Engineer: The target is a beta-galactoside-binding lectin-like protein from Rajidae.

Target sequence: MQNTERRISLFHLTGLKIKHGDSVEVEGRVKSDTARFAIELGVDAANVAIHFNPRFSDSGSKIVLNNLINSHWQTQQIEENPLVKEEDFTVLITFNADNFEIVVCNKTTLQFPNHSEKDMLEEFWINGDIQVKRVTINSLIN

Starting binder: GLKLTKHITIEIDDDGDILIIVKIEVEEEEEEEEEVVVEEKVEIENKEEGIKVKIKEFEFKVKDGKVEIEKIEIEINNEDGSKFVFRIVQSDD

Predicted structure:
């Protein structure tokens, strides 16, 4: 039943050619009633290379990192969540050959192993109920 | 031998309008980059289901150290099946 989590995305980019060294930056705002949201980058809906999932609760806030291979979630990584409700935030995700580097609010850096054998990612999603202000794809070309 | 960086930015303002900005920066050995900026504002009524954007084509050339965008095609789809296409295509000279 885990596959039923994937709803219609708040924001969905397709046709991407994100290669090693390229990045995506999100500027947004966590709403007062946001329980969780996710920023994802992958090959298609069944193969998500990075799932960045901040969660907010009265008992504590965490960031869950994971990846999806053939529609199966892999081993999660749990991190402290520095995001604050009702505040603007930035998240910069850089796709490298061996990991993803995730910089939250230009301050906190997280890393997640790149388990994908693909050298190009093609789709980007934002799921959950946040305010999306800006999404920027940064690509190095010759 | 320069470093070219492409930035595709999608902004959503407080009214729900979308601004698409495509920027190419050129770095030549410590000089400030020259940039080519193309932008298009797309008015979309806010949708309950979200925004889907497809980047279909992007082509450019470098001539005499200047960047010219030859083709951009970006498609924005609404849930009701309506579609906006942001397109720049330069003709052959």
């Amino acid at each position: 039943m885990q596959n039923t989590e994937r709803r219609i995305s708040l924001f969905h980019l397709t046709g991407l050619k994100i290669k090693h060294g390229d990045s995506v930056e999100v500027e947004g705002r966590v709403k007062s009633d946001t329980a969780r949201f996710a920023i994802e980058l992958g090959v298609d809906a069944a193969n998500v290379a990075i799932h960045f999932n901040p969660r907010f609760s009265d008992s504590g806030s965490k960031i869950v990192l994971n990846n999806l291979i053939n529609s199966h979630w892999q081993t999660q990584q749990i991190e402290e969540n520095p995001l604050v409700k009702e505040e603007d935030f930035t998240v910069l995700i850089t796709f490298n050959a061996d990991n993803f580097e995730i910089v939250v609010c230009n301050k906190t850096t997280l890393q997640f192993p790149n388990h994908s054998e693909k050298d190009m990612l093609e789709e980007f999603w934002i799921n959950g109920d946040i305010q999306v202000k800006r999404v920027t794809i940064n690509s190095l070309i010759n | 031998g320069l470093k070219l960086t492409k930035h595709i930015t999608i902004e959503i303002d407080d009214d729900g309008d979308i601004l698409i900005i495509v920027k190419i920066e050129v770095e030549e050995e410590e000089e400030e980059e020259e940039e080519v900026v193309v932008e298009e504002k797309v008015e979309i009524e806010n949708k309950e289901e979200g925004i889907k954007v497809k980047i279909k084509e992007f082509e450019f050339k470098v001539k005499d150290g200047k960047v010219e965008i030859e083709k951009i095609e970006i498609e924005i789809n609404n849930e009701d099946g309506s579609k906006f296409v942001f397109r720049i295509v330069q003709s052959d000279d």

Nothing here is measured: every structure and every effect on binding is a model's prediction.

Would I55Y+F60I+E79W in the binder tighten or loosen its grip on the target?

Analyst: Loosen it, the model predicts. Binder position 55, on strand 4, loses its backbone hydrogen bond to target T14, and I60 only grazes target I141, where F60 packed. Loop residue W79 finds no lasting contact. The weakened strand contacts may explain the drop. The starting binder remains the parent, the best design so far, on which each candidate is built.

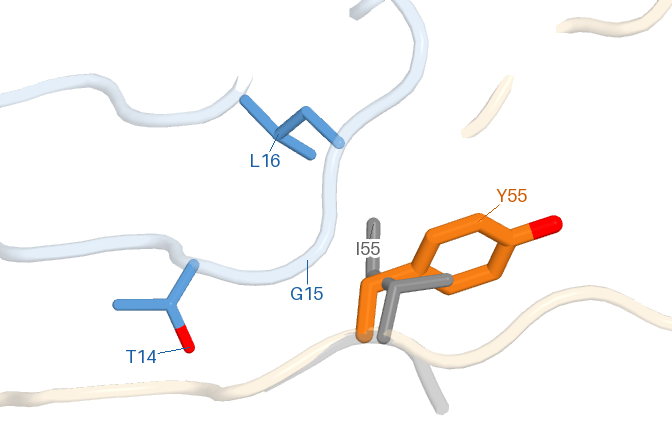
Binder substitution I55Y beside target T14, G15 and L16, with the old side chain gray, the new one orange and target residues blue. Each close-up shows one of several predicted models, with close polar atoms joined by dashes; only those that persist from model to model count as bonds in the text.

Engineer: What consequence does T9M+I12N+E49T have for binding?

Analyst: Predicted binding becomes much weaker. On binder strand 1, M9 gives up threonine's hydrogen bond to target T136 and its packing against R134. N12 keeps the backbone bond to target K133 but leaves F11 and V132, plausibly because a polar amide suits that greasy patch poorly. Loop position 49 makes no stable contact either way. The binder shifts, breaking its I51 backbone bonds.

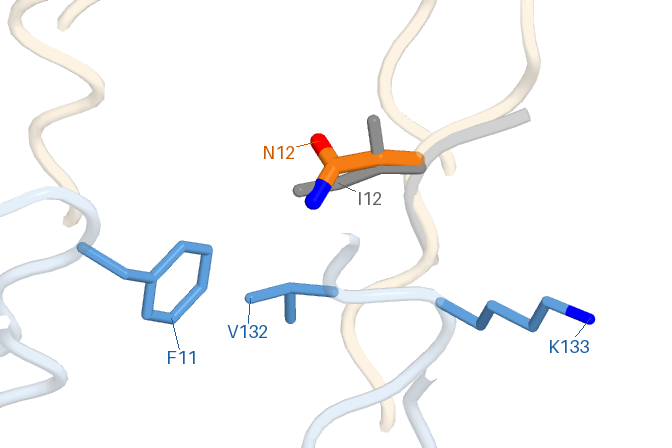
Binder substitution I12N beside target F11, V132 and K133.

Engineer: Predict the consequence of I8S+T9Y+K54L for target engagement.

Analyst: Probably far weaker engagement. In the parent, I8 pairs with the backbone of target I137, T9 bonds to T136 and K54 rests against T14. The model cannot place this candidate reliably, so there are no new contacts to explain the loss.

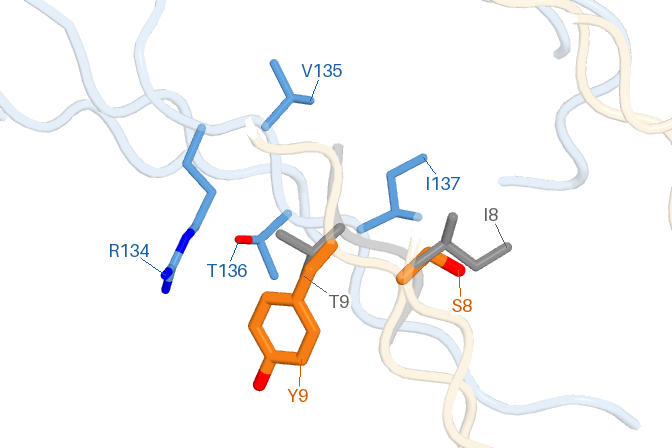
Binder substitutions T9Y and I8S beside target R134, V135, T136 and I137.

Engineer: I'm worried E49D+I51V+E79D might wreck binding. Should I be?

Analyst: No, it seems to leave predicted binding alone. V51, branched at the beta carbon like isoleucine, preserves the backbone bonds to target L10 and H12 and the packing on F11. The shortened loop acids hardly reach the target. The parent stays.

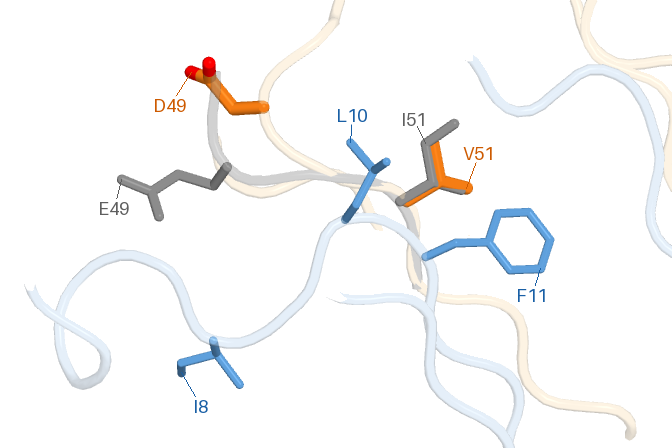
Binder substitutions I51V and E49D near target I8, L10 and F11.

Engineer: Is the effect of K6E+K52E+V53I on affinity positive, negative, or null?

Analyst: Positive, by prediction, and this becomes the parent. I53 keeps valine's backbone bonds to target H12 and T14 and its packing on L13, while also reaching F11. E6 still pairs with target S139 and E52 still lies against H12, though binder K54 eases off T14. The extra methylene at 53 may fill the hydrophobic patch better, but the charge reversals could matter too.

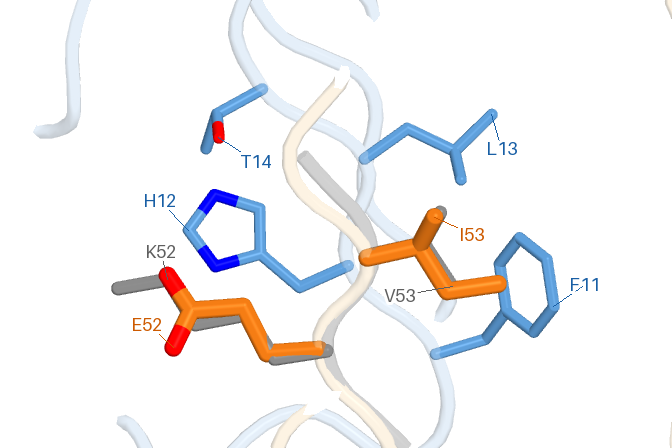
Binder substitutions V53I and K52E beside target F11, H12, L13 and T14.

Engineer: Does T9I+F60Y improve binding to the target?

Analyst: Yes, the model expects so, and both substitutions carry forward into the new parent. I9 trades the hydrogen bond to target T136 for packing against it, and still contacts R134. Threonine's methyl and arginine's aliphatic stem can both accommodate a nonpolar neighbor. Y60 only brushes target I141, so its contacts show no gain, and neither substitution can claim the credit alone.

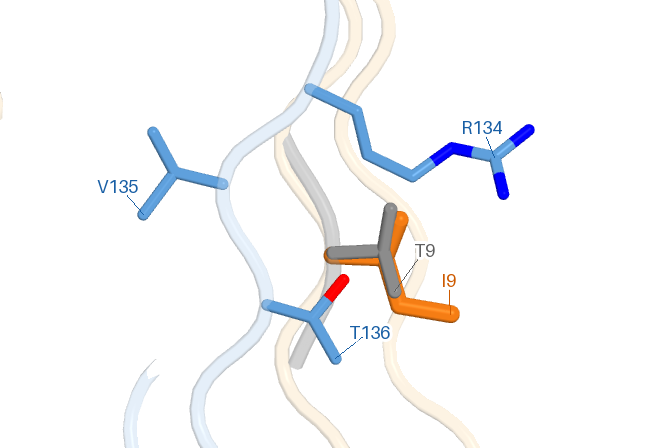
Binder substitution T9I beside target R134, V135 and T136.

Engineer: Would E6F+I12M tighten or loosen the grip?

Analyst: Loosen it sharply, in the prediction. F6 keeps the backbone bond to target S139 and packs against I141, while M12 retains isoleucine's partners, F11, V132 and K133. Binder I53 loses target F11, but the contacts hardly explain so large a drop.

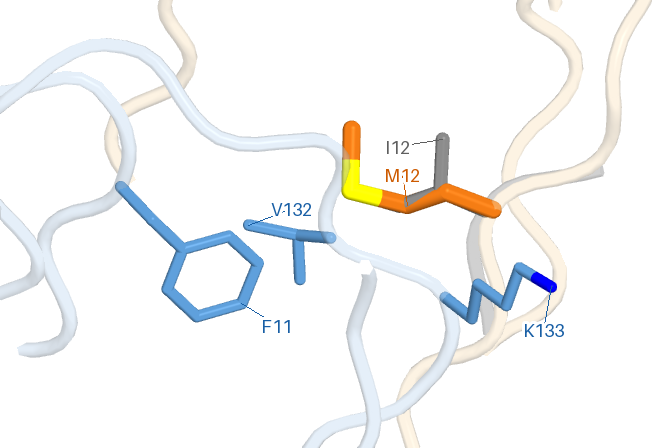
Binder substitution I12M beside target F11, V132 and K133.

Engineer: What does Y60K+E79D do to binding?

Analyst: Computed binding becomes weaker. K60 skims target I141 as tyrosine did, D79 loses a faint touch on target I8, and binder I53 slips off F11. E79D appeared in a neutral candidate earlier, so suspicion falls on position 60, where an aromatic ring may support the binder's own structure.

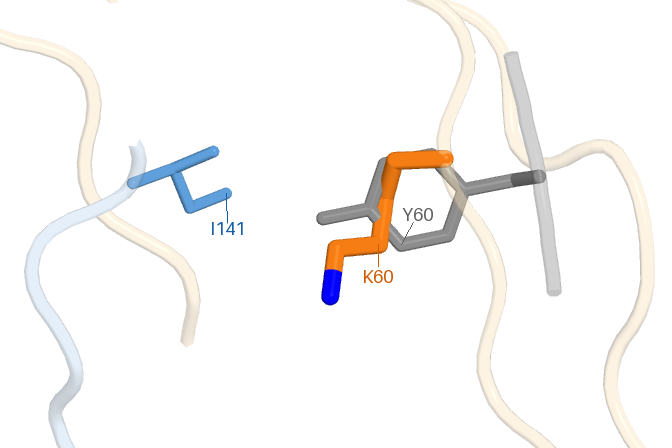
Binder substitution Y60K near target I141.

Engineer: How do you expect I12W+I53Y to affect engagement?

Analyst: Probably much weaker engagement. W12 spreads onto target R134 and V135 while keeping its earlier partners. Y53 holds F11 but loses L13, and binder I51 loses its backbone bond to target L10. Bulky rings around the same phenylalanine may wedge the strands apart, so touching more residues need not mean fitting better.

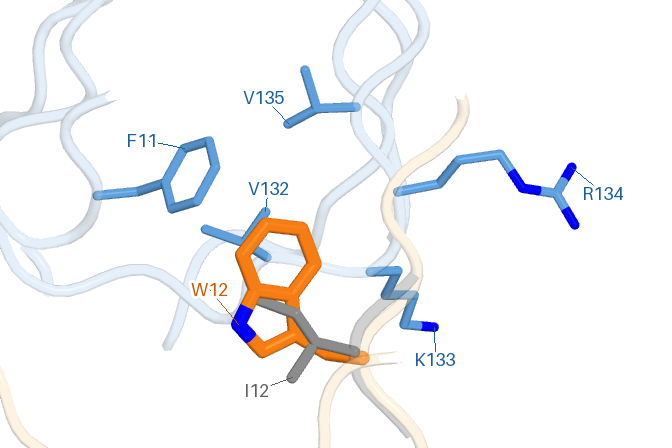
Binder substitution I12W beside target F11 and V132 through V135.

Engineer: Should I worry that H7Q+I12L+D14E wrecks binding?

Analyst: No, predicted binding barely moves. Q7 preserves the hydrogen bond to target N138. L12 loses V132 but keeps F11 and the K133 backbone bond, suggesting that a branched aliphatic of the same size suffices. Loop residue E14 gives up only a glancing contact with target Q131. The parent is kept.

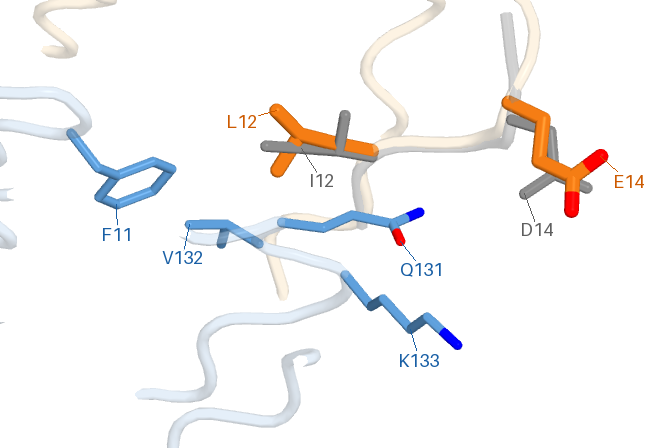
Binder substitutions I12L and D14E near target F11, Q131, V132 and K133.

Engineer: Is H7Q+E25K+F58K positive, negative, or null for affinity?

Analyst: Null, as modelled, so it isn't adopted. Glutamine's amide again replaces histidine as the partner of target N138, and here it also leans on T136. Binder positions 25 and 58, on strands 2 and 4, make no lasting target contact before or after.

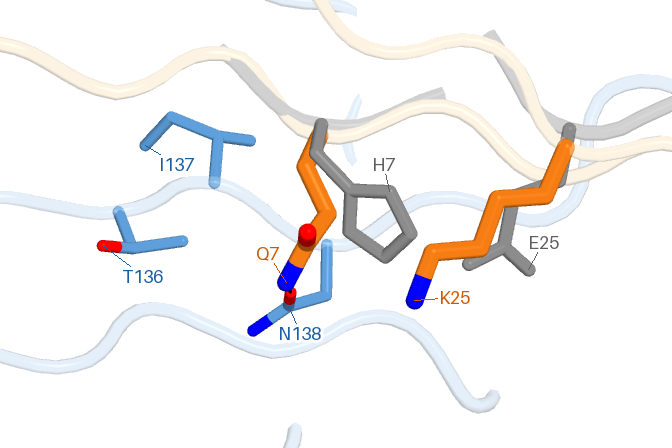
Binder substitutions H7Q and E25K, shown with target T136, I137 and N138.

Engineer: Does I8M+E11I improve binding?

Analyst: No, the prediction is roughly neutral, and the parent stands. M8 packs and pairs with target I137 as isoleucine did. I11 forfeits the salt bridge to target R134 but still lies against it, which suggests that this charge pair is dispensable if packing remains.

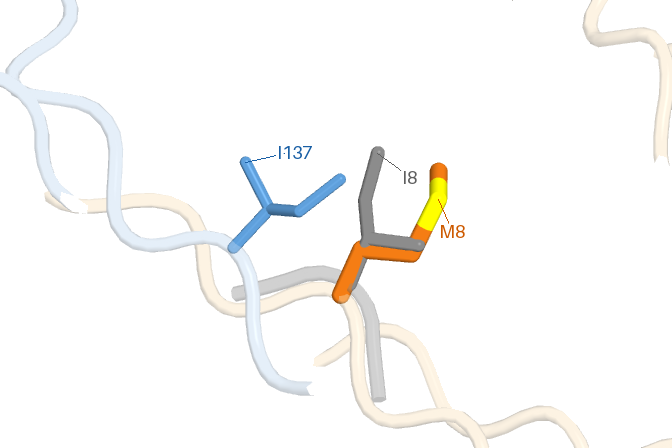
Binder substitution I8M beside target I137.

Engineer: Would I8E+I10V+E11D tighten or loosen the hold?

Analyst: Loosen it greatly, the model says, and no dependable pose emerges. The parent's I8 packs on target I137, I10 on F11 and L13, and E11 on R134. A charge beside I137 and shorter side chains at 10 and 11 could undermine strand 1, but that is inference from the old contacts only.

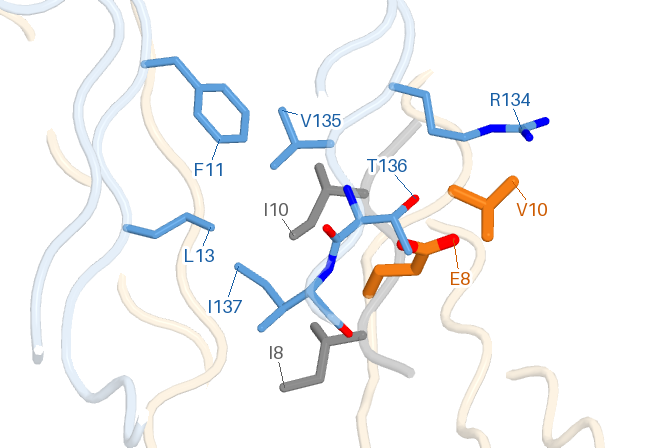
Binder substitutions I10V and I8E, laid onto the parent's pose, beside target F11, L13 and R134 through I137.

Engineer: What consequence does I12A+G50I+K54I have?

Analyst: Binding is predicted to become far weaker. A12 keeps its backbone bond to target K133 but appears too short for F11 and V132. I50 loses glycine's light touch on target S9 and L10, and neighboring binder I51 loses its backbone pairing. Position 54 still just skims target T14. Lost packing at 12 or a stiffer loop at 50 could be responsible.

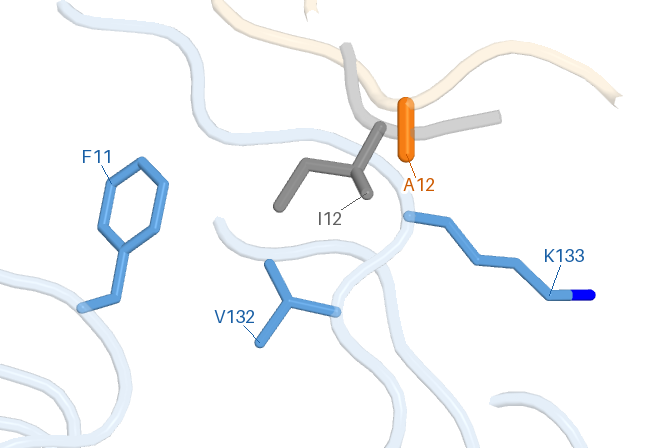
Binder substitution I12A beside target F11, V132 and K133.

Engineer: Predict what I53R+I55H does to engagement.

Analyst: Probably weaker engagement. Both positions lose their target contacts, including the backbone bonds to H12 and T14. The binder moves, and its I51 unpairs too. Arginine's charge is likely a poor match for target F11 and L13, though H55 may share the blame.

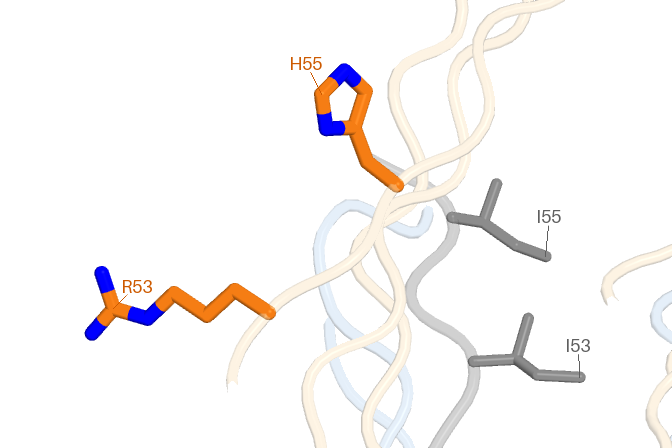
Binder substitutions I53R and I55H, with the parent laid onto the candidate's pose and no target residue near enough to draw.

Engineer: Might E6D+H7A wreck binding?

Analyst: No, it should leave binding about the same, and the parent stays. D6 keeps the backbone bond to target S139 and adds a side-chain bond to it, while A7 loses the hydrogen bond to N138. These may offset each other, or both may matter little.

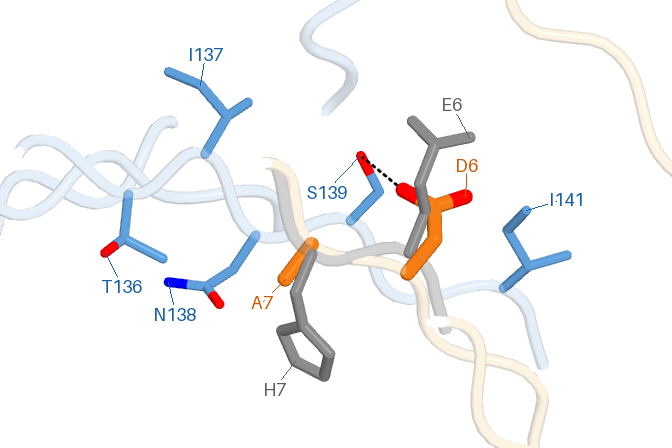
Binder substitutions E6D and H7A beside target T136 through S139 and I141.

Engineer: Is the effect of K3R+L4K+E6D positive, negative, or null?

Analyst: Null in the model, so none carries forward. R3 merely brushes target L140 and I141. K4 keeps leucine's backbone bond and packing with I141, presumably using its aliphatic stem. D6 again bonds to target S139 without an overall gain.

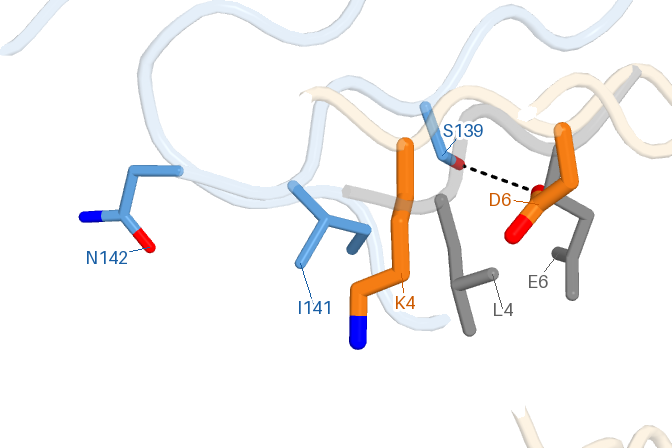
Binder substitutions L4K and E6D beside target S139, I141 and N142.

Engineer: Does I9S+E79S improve binding?

Analyst: No, it's predicted to be roughly neutral, leaving the parent in place. S9 swaps packing on target R134 and T136 for a hydrogen bond to T136, and loop residue S79 has no stable contact. Position 9 apparently can work either way, which cautions against crediting the earlier gain to isoleucine alone.

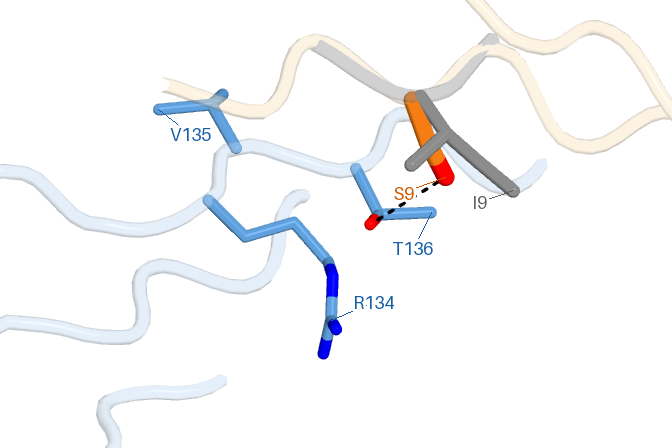
Binder substitution I9S beside target R134, V135 and T136.

Engineer: Would L4T+I53L tighten or loosen the grip?

Analyst: Loosen it, by prediction. T4 maintains the pairing and packing with target I141. L53 keeps the backbone bonds and target L13 but loses F11. Leucine branches farther from the backbone than isoleucine or valine and may suit this strand position less well, though L4T could contribute.

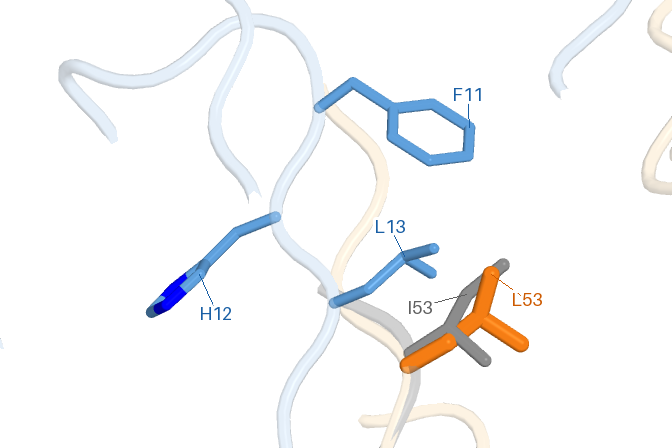
Binder substitution I53L beside target F11, H12 and L13.

Engineer: Which design is best overall?

Analyst: The one carrying K6E+T9I+K52E+V53I+F60Y. It is predicted to bind far better than the start, with a confidently modelled interface.

Final binder: GLKLTEHIIIEIDDDGDILIIVKIEVEEEEEEEEEVVVEEKVEIENKEEGIEIKIKEFEYKVKDGKVEIEKIEIEINNEDGSKFVFRIVQSDD

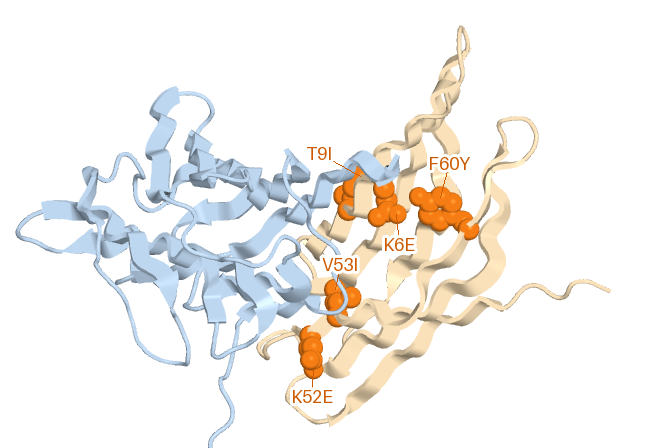
The final complex, with the target pale blue, the binder pale orange and side chains that differ from the start as orange spheres.

Engineer: What does this target want from a binder?

Analyst: The predictions favor backbone pairing along two target strands. Binder positions 4, 6, 8, 10 and 12 pair with the stretch from target K133 to I141, while 51, 53 and 55 pair with L10, H12 and T14.

Between them, target F11, L13 and V132 appear to want medium aliphatic side chains: isoleucine at binder 10 and 53, and isoleucine or leucine at 12. The predictions also favor isoleucine or methionine at 8, isoleucine or valine at 51, isoleucine at 55 and an aromatic at 60. Positions 4, 7, 9 and 11 are more forgiving, and either acid serves at 6.

They disfavor polar residues at 8; polar, tiny, bulky or unbranched residues at 12; arginine, tyrosine or leucine at 53; and changes that disturb the backbone pairing around 51. Because every candidate combines substitutions, these preferences for individual positions remain inferences.